The target is an ArsR family transcriptional regulator from Alphaproteobacteria.

Target sequence (residues cited without a prefix): MICLPEASEHRLRQLKAIASDVRLTVLEWLKDPRTNFPNQKTEDPAKIGVCVTLIAAKAEISQPTASRHLEILKNSDFVKIRKIHSWSFYSRNEDAIKEFSRWLSINV

Starting antibody Fv (heavy chain H: and light chain L:, each numbered sequentially): VH: EVQLVESGGGLIQPGGSLRLSCAASGFTFSKYSMSWVRQAPGKGLEWVSVISSIGNINYADSVKGRFTISRDNSKNTLYLQMSSLRAEDTAVYYCARADQGTMDYWGQGTMVTVSS VL: DIQMTQSPFTLSASVGDRVTITCRASQSVDNLLNWYQQKPGKAPKLLIYAASSLQSGVPSRFSGSESGTDFTLTISSLQPEDFATYYCQQYYGSTSTFGQGTKVEIK

Structure prediction before any mutation:
Amino acid sequence: MICLPEASEHRLRQLKAIASDVRLTVLEWLKDPRTNFPNQKTEDPAKIGVCVTLIAAKAEISQPTASRHLEILKNSDFVKIRKIHSWSFYSRNEDAIKEFSRWLSINV
Amino acid sequence: EVQLVESGGGLIQPGGSLRLSCAASGFTFSKYSMSWVRQAPGKGLEWVSVISSIGNINYADSVKGRFTISRDNSKNTLYLQMSSLRAEDTAVYYCARADQGTMDYWGQGTMVTVSS
Amino acid sequence: DIQMTQSPFTLSASVGDRVTITCRASQSVDNLLNWYQQKPGKAPKLLIYAASSLQSGVPSRFSGSESGTDFTLTISSLQPEDFATYYCQQYYGSTSTFGQGTKVEIK
Repeated sequence: MICLPEASEHRLRQLKAIASDVRLTVLEWLKDPRTNFPNQKTEDPAKIGVCVTLIAAKAEISQPTASRHLEILKNSDFVKIRKIHSWSFYSRNEDAIKEFSRWLSINV
Repeated sequence: EVQLVESGGGLIQPGGSLRLSCAASGFTFSKYSMSWVRQAPGKGLEWVSVISSIGNINYADSVKGRFTISRDNSKNTLYLQMSSLRAEDTAVYYCARADQGTMDYWGQGTMVTVSS
Repeated sequence: DIQMTQSPFTLSASVGDRVTITCRASQSVDNLLNWYQQKPGKAPKLLIYAASSLQSGVPSRFSGSESGTDFTLTISSLQPEDFATYYCQQYYGSTSTFGQGTKVEIK
């Protein structure tokens, strides 16, 4: 636990990462990726994660924009990346999300 | 059962404005993207616009700056405000439910005729 | 914009024929391509999504395939109700585009 005035750069990064309608909604979609991303047929999205192309398609944003949102979430530990060949799949990092939620309830 | 019913079409002079509506039922409207697709008489399909469940919007270049897509989730209604209408905007306008770019349910369409 | 070049524009066939319709994308669209059927005076109907996945309720005589930027819709044995116009649609970019359409007519 990091208290003020020594709040870590990482906690600030986490707070900024969820200050976005798009990023919050992406995290919500990744709670039930089979239901929310049925077009992913080759790899089970609940086991492997969801590719950026489908996240972009569902959000109706460009793939570079979606990649930037996912990078922000990854750098805050809220999502994990799994690479299979040249494909990147994103899933929730539940341990990190739970830890952040506990930190938030204690310090804010 | 999913139903989409377009309305608001009609005859309008060039330069005029018209607002189309699409009443949706039979599904959780707020969870889906909604799209407009048009078809000029005797011609193919042309994608017009989409609005995502989050409110992100994309337009075809042919209508950008003249058409405005919007939605009211409390009324389960999709809208298309058309302005600066041209003869080439004459078409049947379809409302479609979309997810990840796939349009699995379509309305029956409403006809817009732009003619002097 | 990603252009979809659909061929042929018109196809004459008999009941029982194998019918093949092709779309070529001007650039890679991964498998983000759909096929629709439209009968005169009716709204389009989704047949195939994600290049090769059959929509629920669509007969198994319809199939889709891809090779690079070429996408193919196949009707293995044409039925009387299959005389219609067929459209491909890409949704890889931030905008979507349809092919010009292929009208399948009775020979």

All structures and binding effects are computational predictions rather than measurements.

With L:D30->K and L:S53->N included, the binder is predicted to outbind the starting design. In CDR-L1, L:K30 rests against T53 and W87, which the aspartate only grazed, plausibly because lysine reaches farther. In CDR-L2, L:N53 makes firmer contact with K41, although L:Y49 loses its hydrogen bond to that residue. Both substitutions are kept, and this mutant becomes the parent.

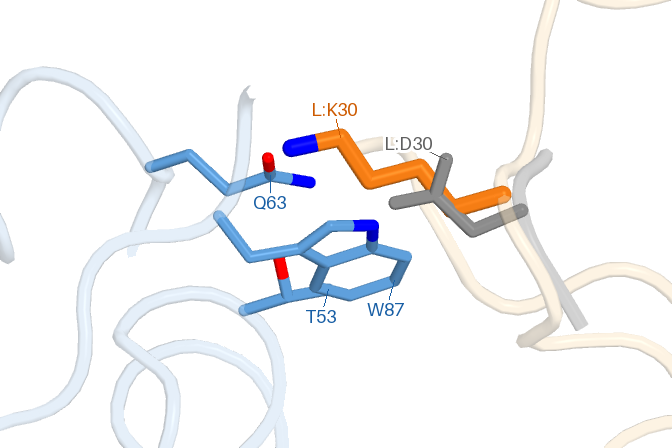
L:D30->K near T53, Q63 and W87, with the old side chain in gray, the new one in orange and target residues in blue. Here and below, any dashes link polar atoms that lie close in one sampled model; a bond that most other predictions lack is treated as absent in the text.

For H:S33->F with H:V50->F, the predicted verdict is a large loss. In the parent, H:S33 of CDR-H1 hydrogen-bonds to E60 and H:V50 of CDR-H2 lies against it. The mutant cannot be placed reliably on the target, so crowding of E60 by the rings is only an inference.

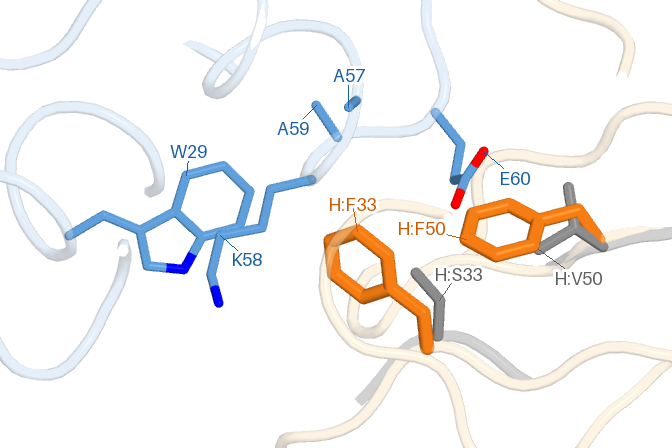
H:S33->F and H:V50->F laid onto the parent's pose, near K58, A59 and E60.

H:N56->D, when placed in the parent, shifts predicted binding very unfavorably. This CDR-H2 asparagine hydrogen-bonds to the A59 backbone and contacts E60 and I61. No dependable pose emerges for the mutant, but aspartate lacks the amide donor and would bring negative charge close to E60.

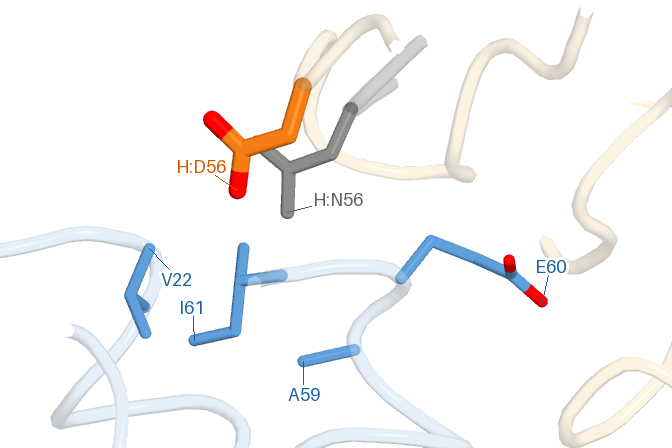
H:N56->D near A59, E60 and I61.

As long as L:S96->R is included, the binder is expected to outbind the parent. The CDR-L3 serine has no lasting target contact, whereas arginine forms a salt bridge with E60, the likely source of the gain. Meanwhile, H:Q100 gains a hydrogen bond to the N39 backbone and H:T102 loses its bond to N39. The substitution joins the parent.

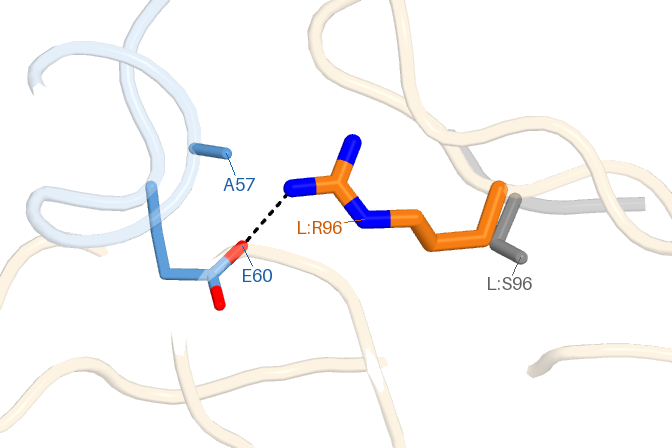
L:S96->R near A57 and E60.

The computed result for H:D99->S with L:Y49->L is a large loss. CDR-H3 trades the salt bridge between H:D99 and K58 for a backbone hydrogen bond to N39, while framework position L:49 still touches N39. The H:S33–E60, H:I54–D21 and H:Q100–N39 backbone interactions also lapse. The missing charge pair is a plausible cause, though it is not tested alone.

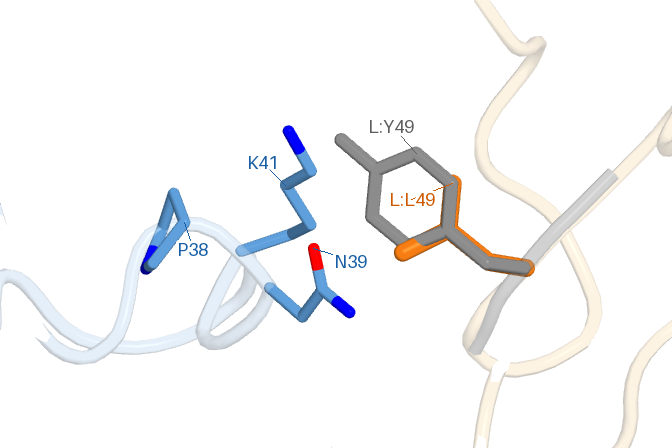
L:Y49->L near P38, N39 and K41.

Introducing L:K30->L and L:Y92->S makes modelled binding far worse. Leucine contacts both T53 and W87, but serine in CDR-L3 gives up the tyrosine's hydrogen bond and packing with Q63, probably because it is too short. H:S33 also releases E60, and H:Q100 loses its bond to the N39 backbone.

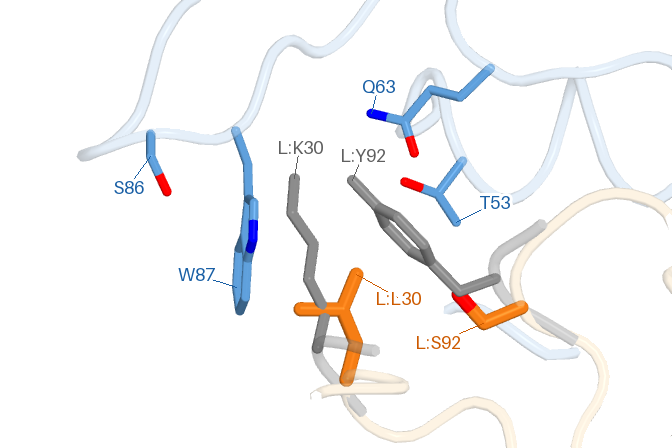
L:K30->L and L:Y92->S near T53, Q63 and W87.

With L:K30->M and L:N53->E, the binder is predicted to underperform the parent. Locally both look reasonable: methionine adds T53 to the W87 contact, and glutamate forms a salt bridge with K41. However, H:S33 again releases E60 and H:Q100 loses its N39 backbone bond, which may outweigh these additions.

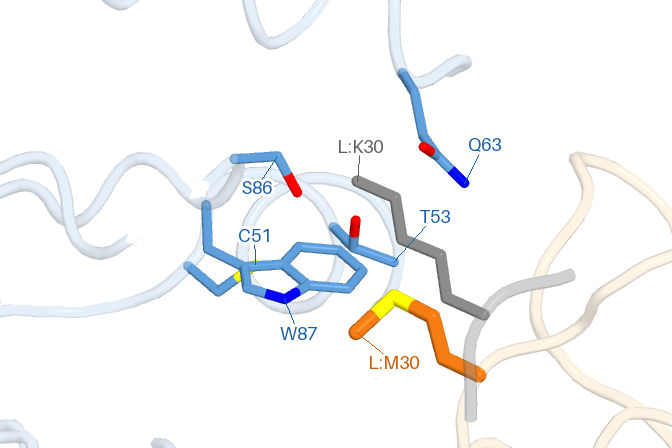
L:K30->M near T53, Q63 and W87.

For H:Q100->I with L:S94->I, the predicted verdict is a gain. In CDR-H3, isoleucine forgoes the hydrogen bond to the N39 backbone but keeps F37 and N39 and adds L54 and K58. In CDR-L3, L:I94 extends the serine's S62 contact to I61. Better burial of nonpolar surface probably offsets the lost bond and the departure of H:S33 from E60. Both substitutions pass into the parent.

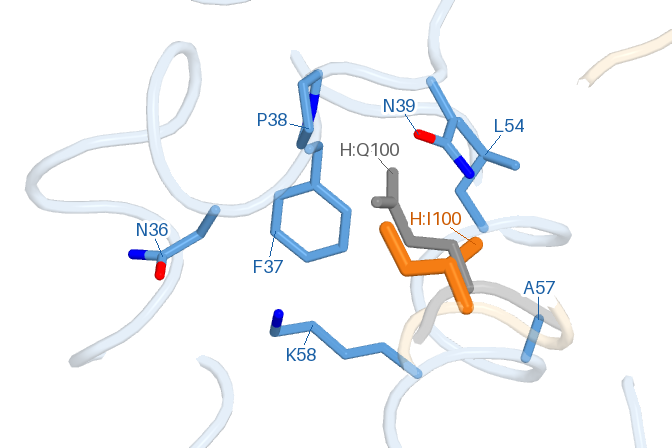
H:Q100->I near F37, N39, L54 and K58.

H:I100->H and L:R96->K together shift computed binding unfavorably. Histidine retains the isoleucine's partners, adds A57 and hydrogen-bonds to the N36 backbone, while lysine preserves the E60 salt bridge. The contacts do not explain the decline.

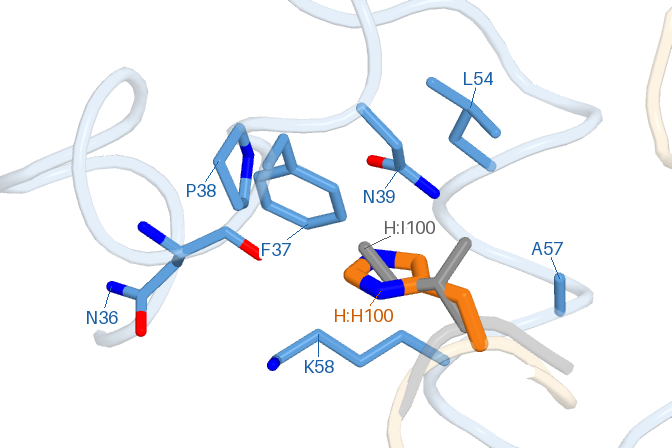
H:I100->H near N36, F37, L54 and A57.

Carrying H:G101->N, the binder is expected to fall far below the parent. This CDR-H3 position only brushes A57 and E60 with either residue, so contacts offer no explanation. The loop may need glycine's small size or backbone freedom.

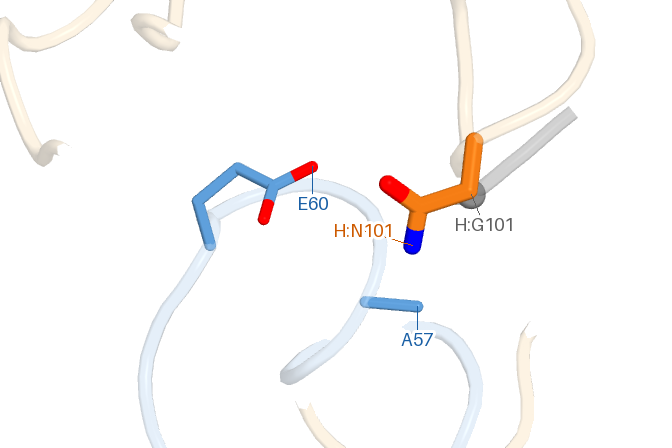
H:G101->N near A57 and E60.

The modelled result for H:N56->I with H:A98->V is a loss. Isoleucine still meets E60 and I61 but cannot hydrogen-bond to the A59 backbone, and H:V98 in CDR-H3 merely comes within reach of E60. Although H:S33 re-engages E60, H:S52 loses its A59 bond and H:I54 leaves D21 and W29. Like the aspartate mutant, this suggests that the H:N56 amide helps seat CDR-H2.

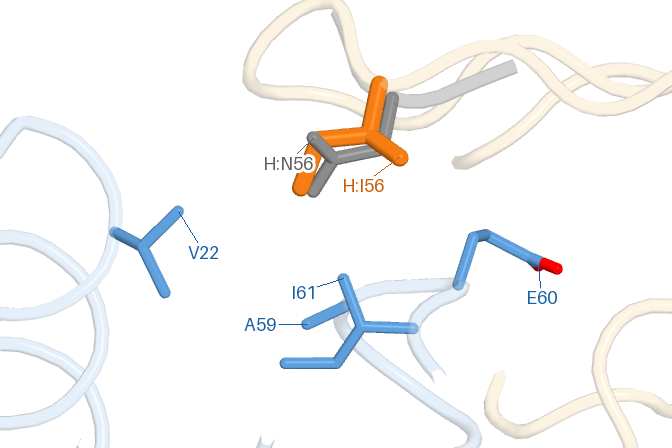
H:N56->I near A59, E60 and I61.

Placing H:V50->H and H:I100->Y in the parent sharply weakens predicted binding. Histidine stays against E60, and tyrosine adds P38, A57 and hydrogen bonds to the N36 and F37 backbones. Further bonds appear at E60 and Q63, yet H:S52 again loses its A59 bond and H:I54 leaves D21 and W29. The larger rings may displace CDR-H2.

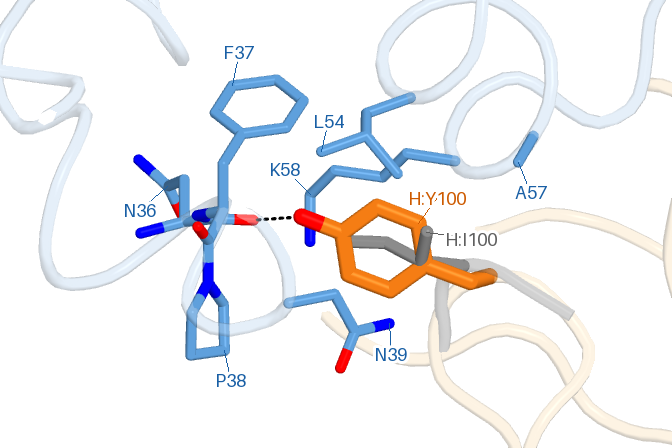
H:I100->Y near N36, F37, P38 and A57.

With the reversions H:I100->Q and L:K30->D, the binder is expected to trail the parent. Glutamine keeps F37, N39 and K58 but misses L54, aspartate no longer holds W87, and H:N56 slips off E60. This supports the value of the nonpolar contacts without separating the two positions.

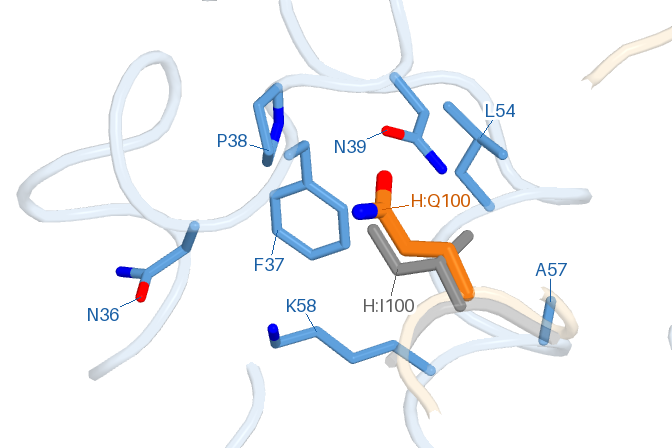
H:I100->Q near F37, N39, L54 and K58.

For H:V50->Y with L:A50->D, the computed verdict is a large loss. The parent's valine sits against E60 and its CDR-L2 alanine skims N39, but the mutant's binding mode is unresolved. Each ring tried at H:50 fares badly, suggesting limited room, although each comes with another substitution.

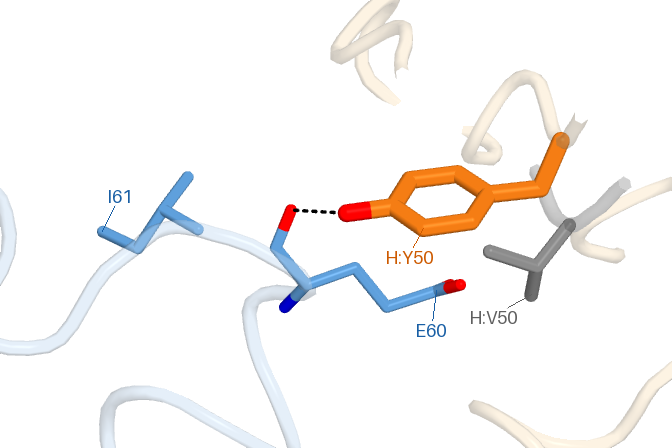
H:V50->Y near E60 and I61.

H:S33->N and L:Y91->W leave predicted binding about where it was. Both replace marginal contacts: asparagine hydrogen-bonds to E60 and the K58 backbone, and tryptophan in CDR-L3 settles against L54 and A57. L:Y92 loses its packing with Q63, perhaps cancelling any benefit. The parent is retained.

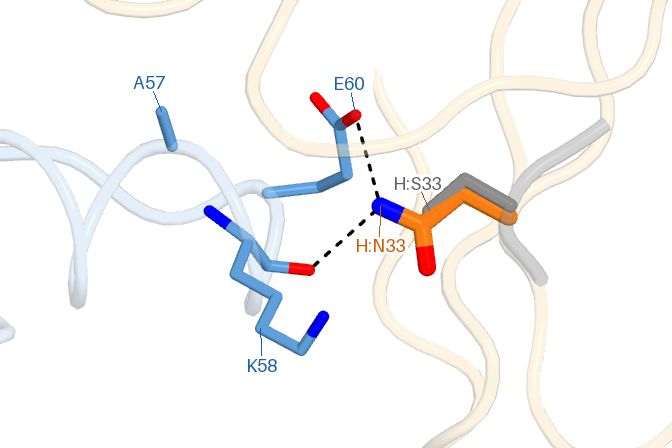
H:S33->N near A57, K58 and E60.

With L:Y49->H and L:Y91->D, the binder is predicted to do far worse than the parent. Histidine maintains the N39 contact, and aspartate, like the tyrosine, only skims A57. L:L32 even gains contact with L54, and L:Y92 a hydrogen bond to Q63. These changes do not account for the loss, though replacing an aromatic ring with a charge near L54 and A57 may be costly.

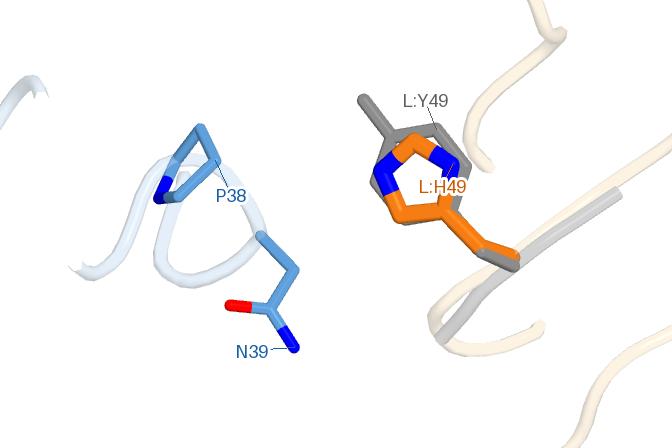
L:Y49->H near P38 and N39.

The best design combines L:D30->K, L:S53->N, L:S96->R, H:Q100->I and L:S94->I. It has a confidently modelled interface and is predicted to bind far better than the starting design.

Final sequence: VH: EVQLVESGGGLIQPGGSLRLSCAASGFTFSKYSMSWVRQAPGKGLEWVSVISSIGNINYADSVKGRFTISRDNSKNTLYLQMSSLRAEDTAVYYCARADIGTMDYWGQGTMVTVSS VL: DIQMTQSPFTLSASVGDRVTITCRASQSVKNLLNWYQQKPGKAPKLLIYAASNLQSGVPSRFSGSESGTDFTLTISSLQPEDFATYYCQQYYGITRTFGQGTKVEIK

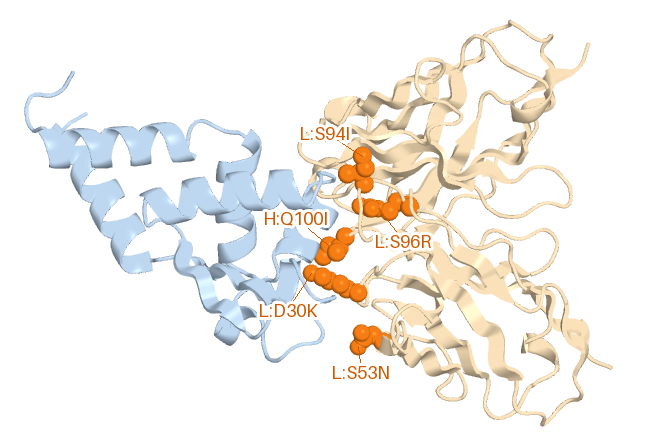
The final complex, with the target in pale blue, the binder in pale orange and side chains that differ from the start as orange spheres.

The predictions favor a binder centered on the target's K58–S62 segment with complementary charges: arginine at L:96 for E60 and aspartate at H:99 for K58. Around them, they favor a compact valine at H:50 and polar H:S52, H:N56 and H:N58 bonding to the A59 and E60 backbone. Nonpolar contacts flank this center, with H:I54 against the D21–W29 helix, H:I100 against F37 and L54, and L:I94 against I61. The preferred light chain also keeps L:Y92 at Q63, L:Y49 at N39, L:N53 at K41 and the long L:K30 at W87.

The clearest changes to avoid, each tested alone, are aspartate at H:56 and asparagine in place of H:G101. Paired substitutions also argue, less directly, against rings at H:50 or H:100, shortening L:Y92, removing the H:D99 charge and placing an acid at L:91. Extra hydrogen bonds or salt bridges do not by themselves improve predicted binding, particularly when CDR-H2 loses its hold on the target.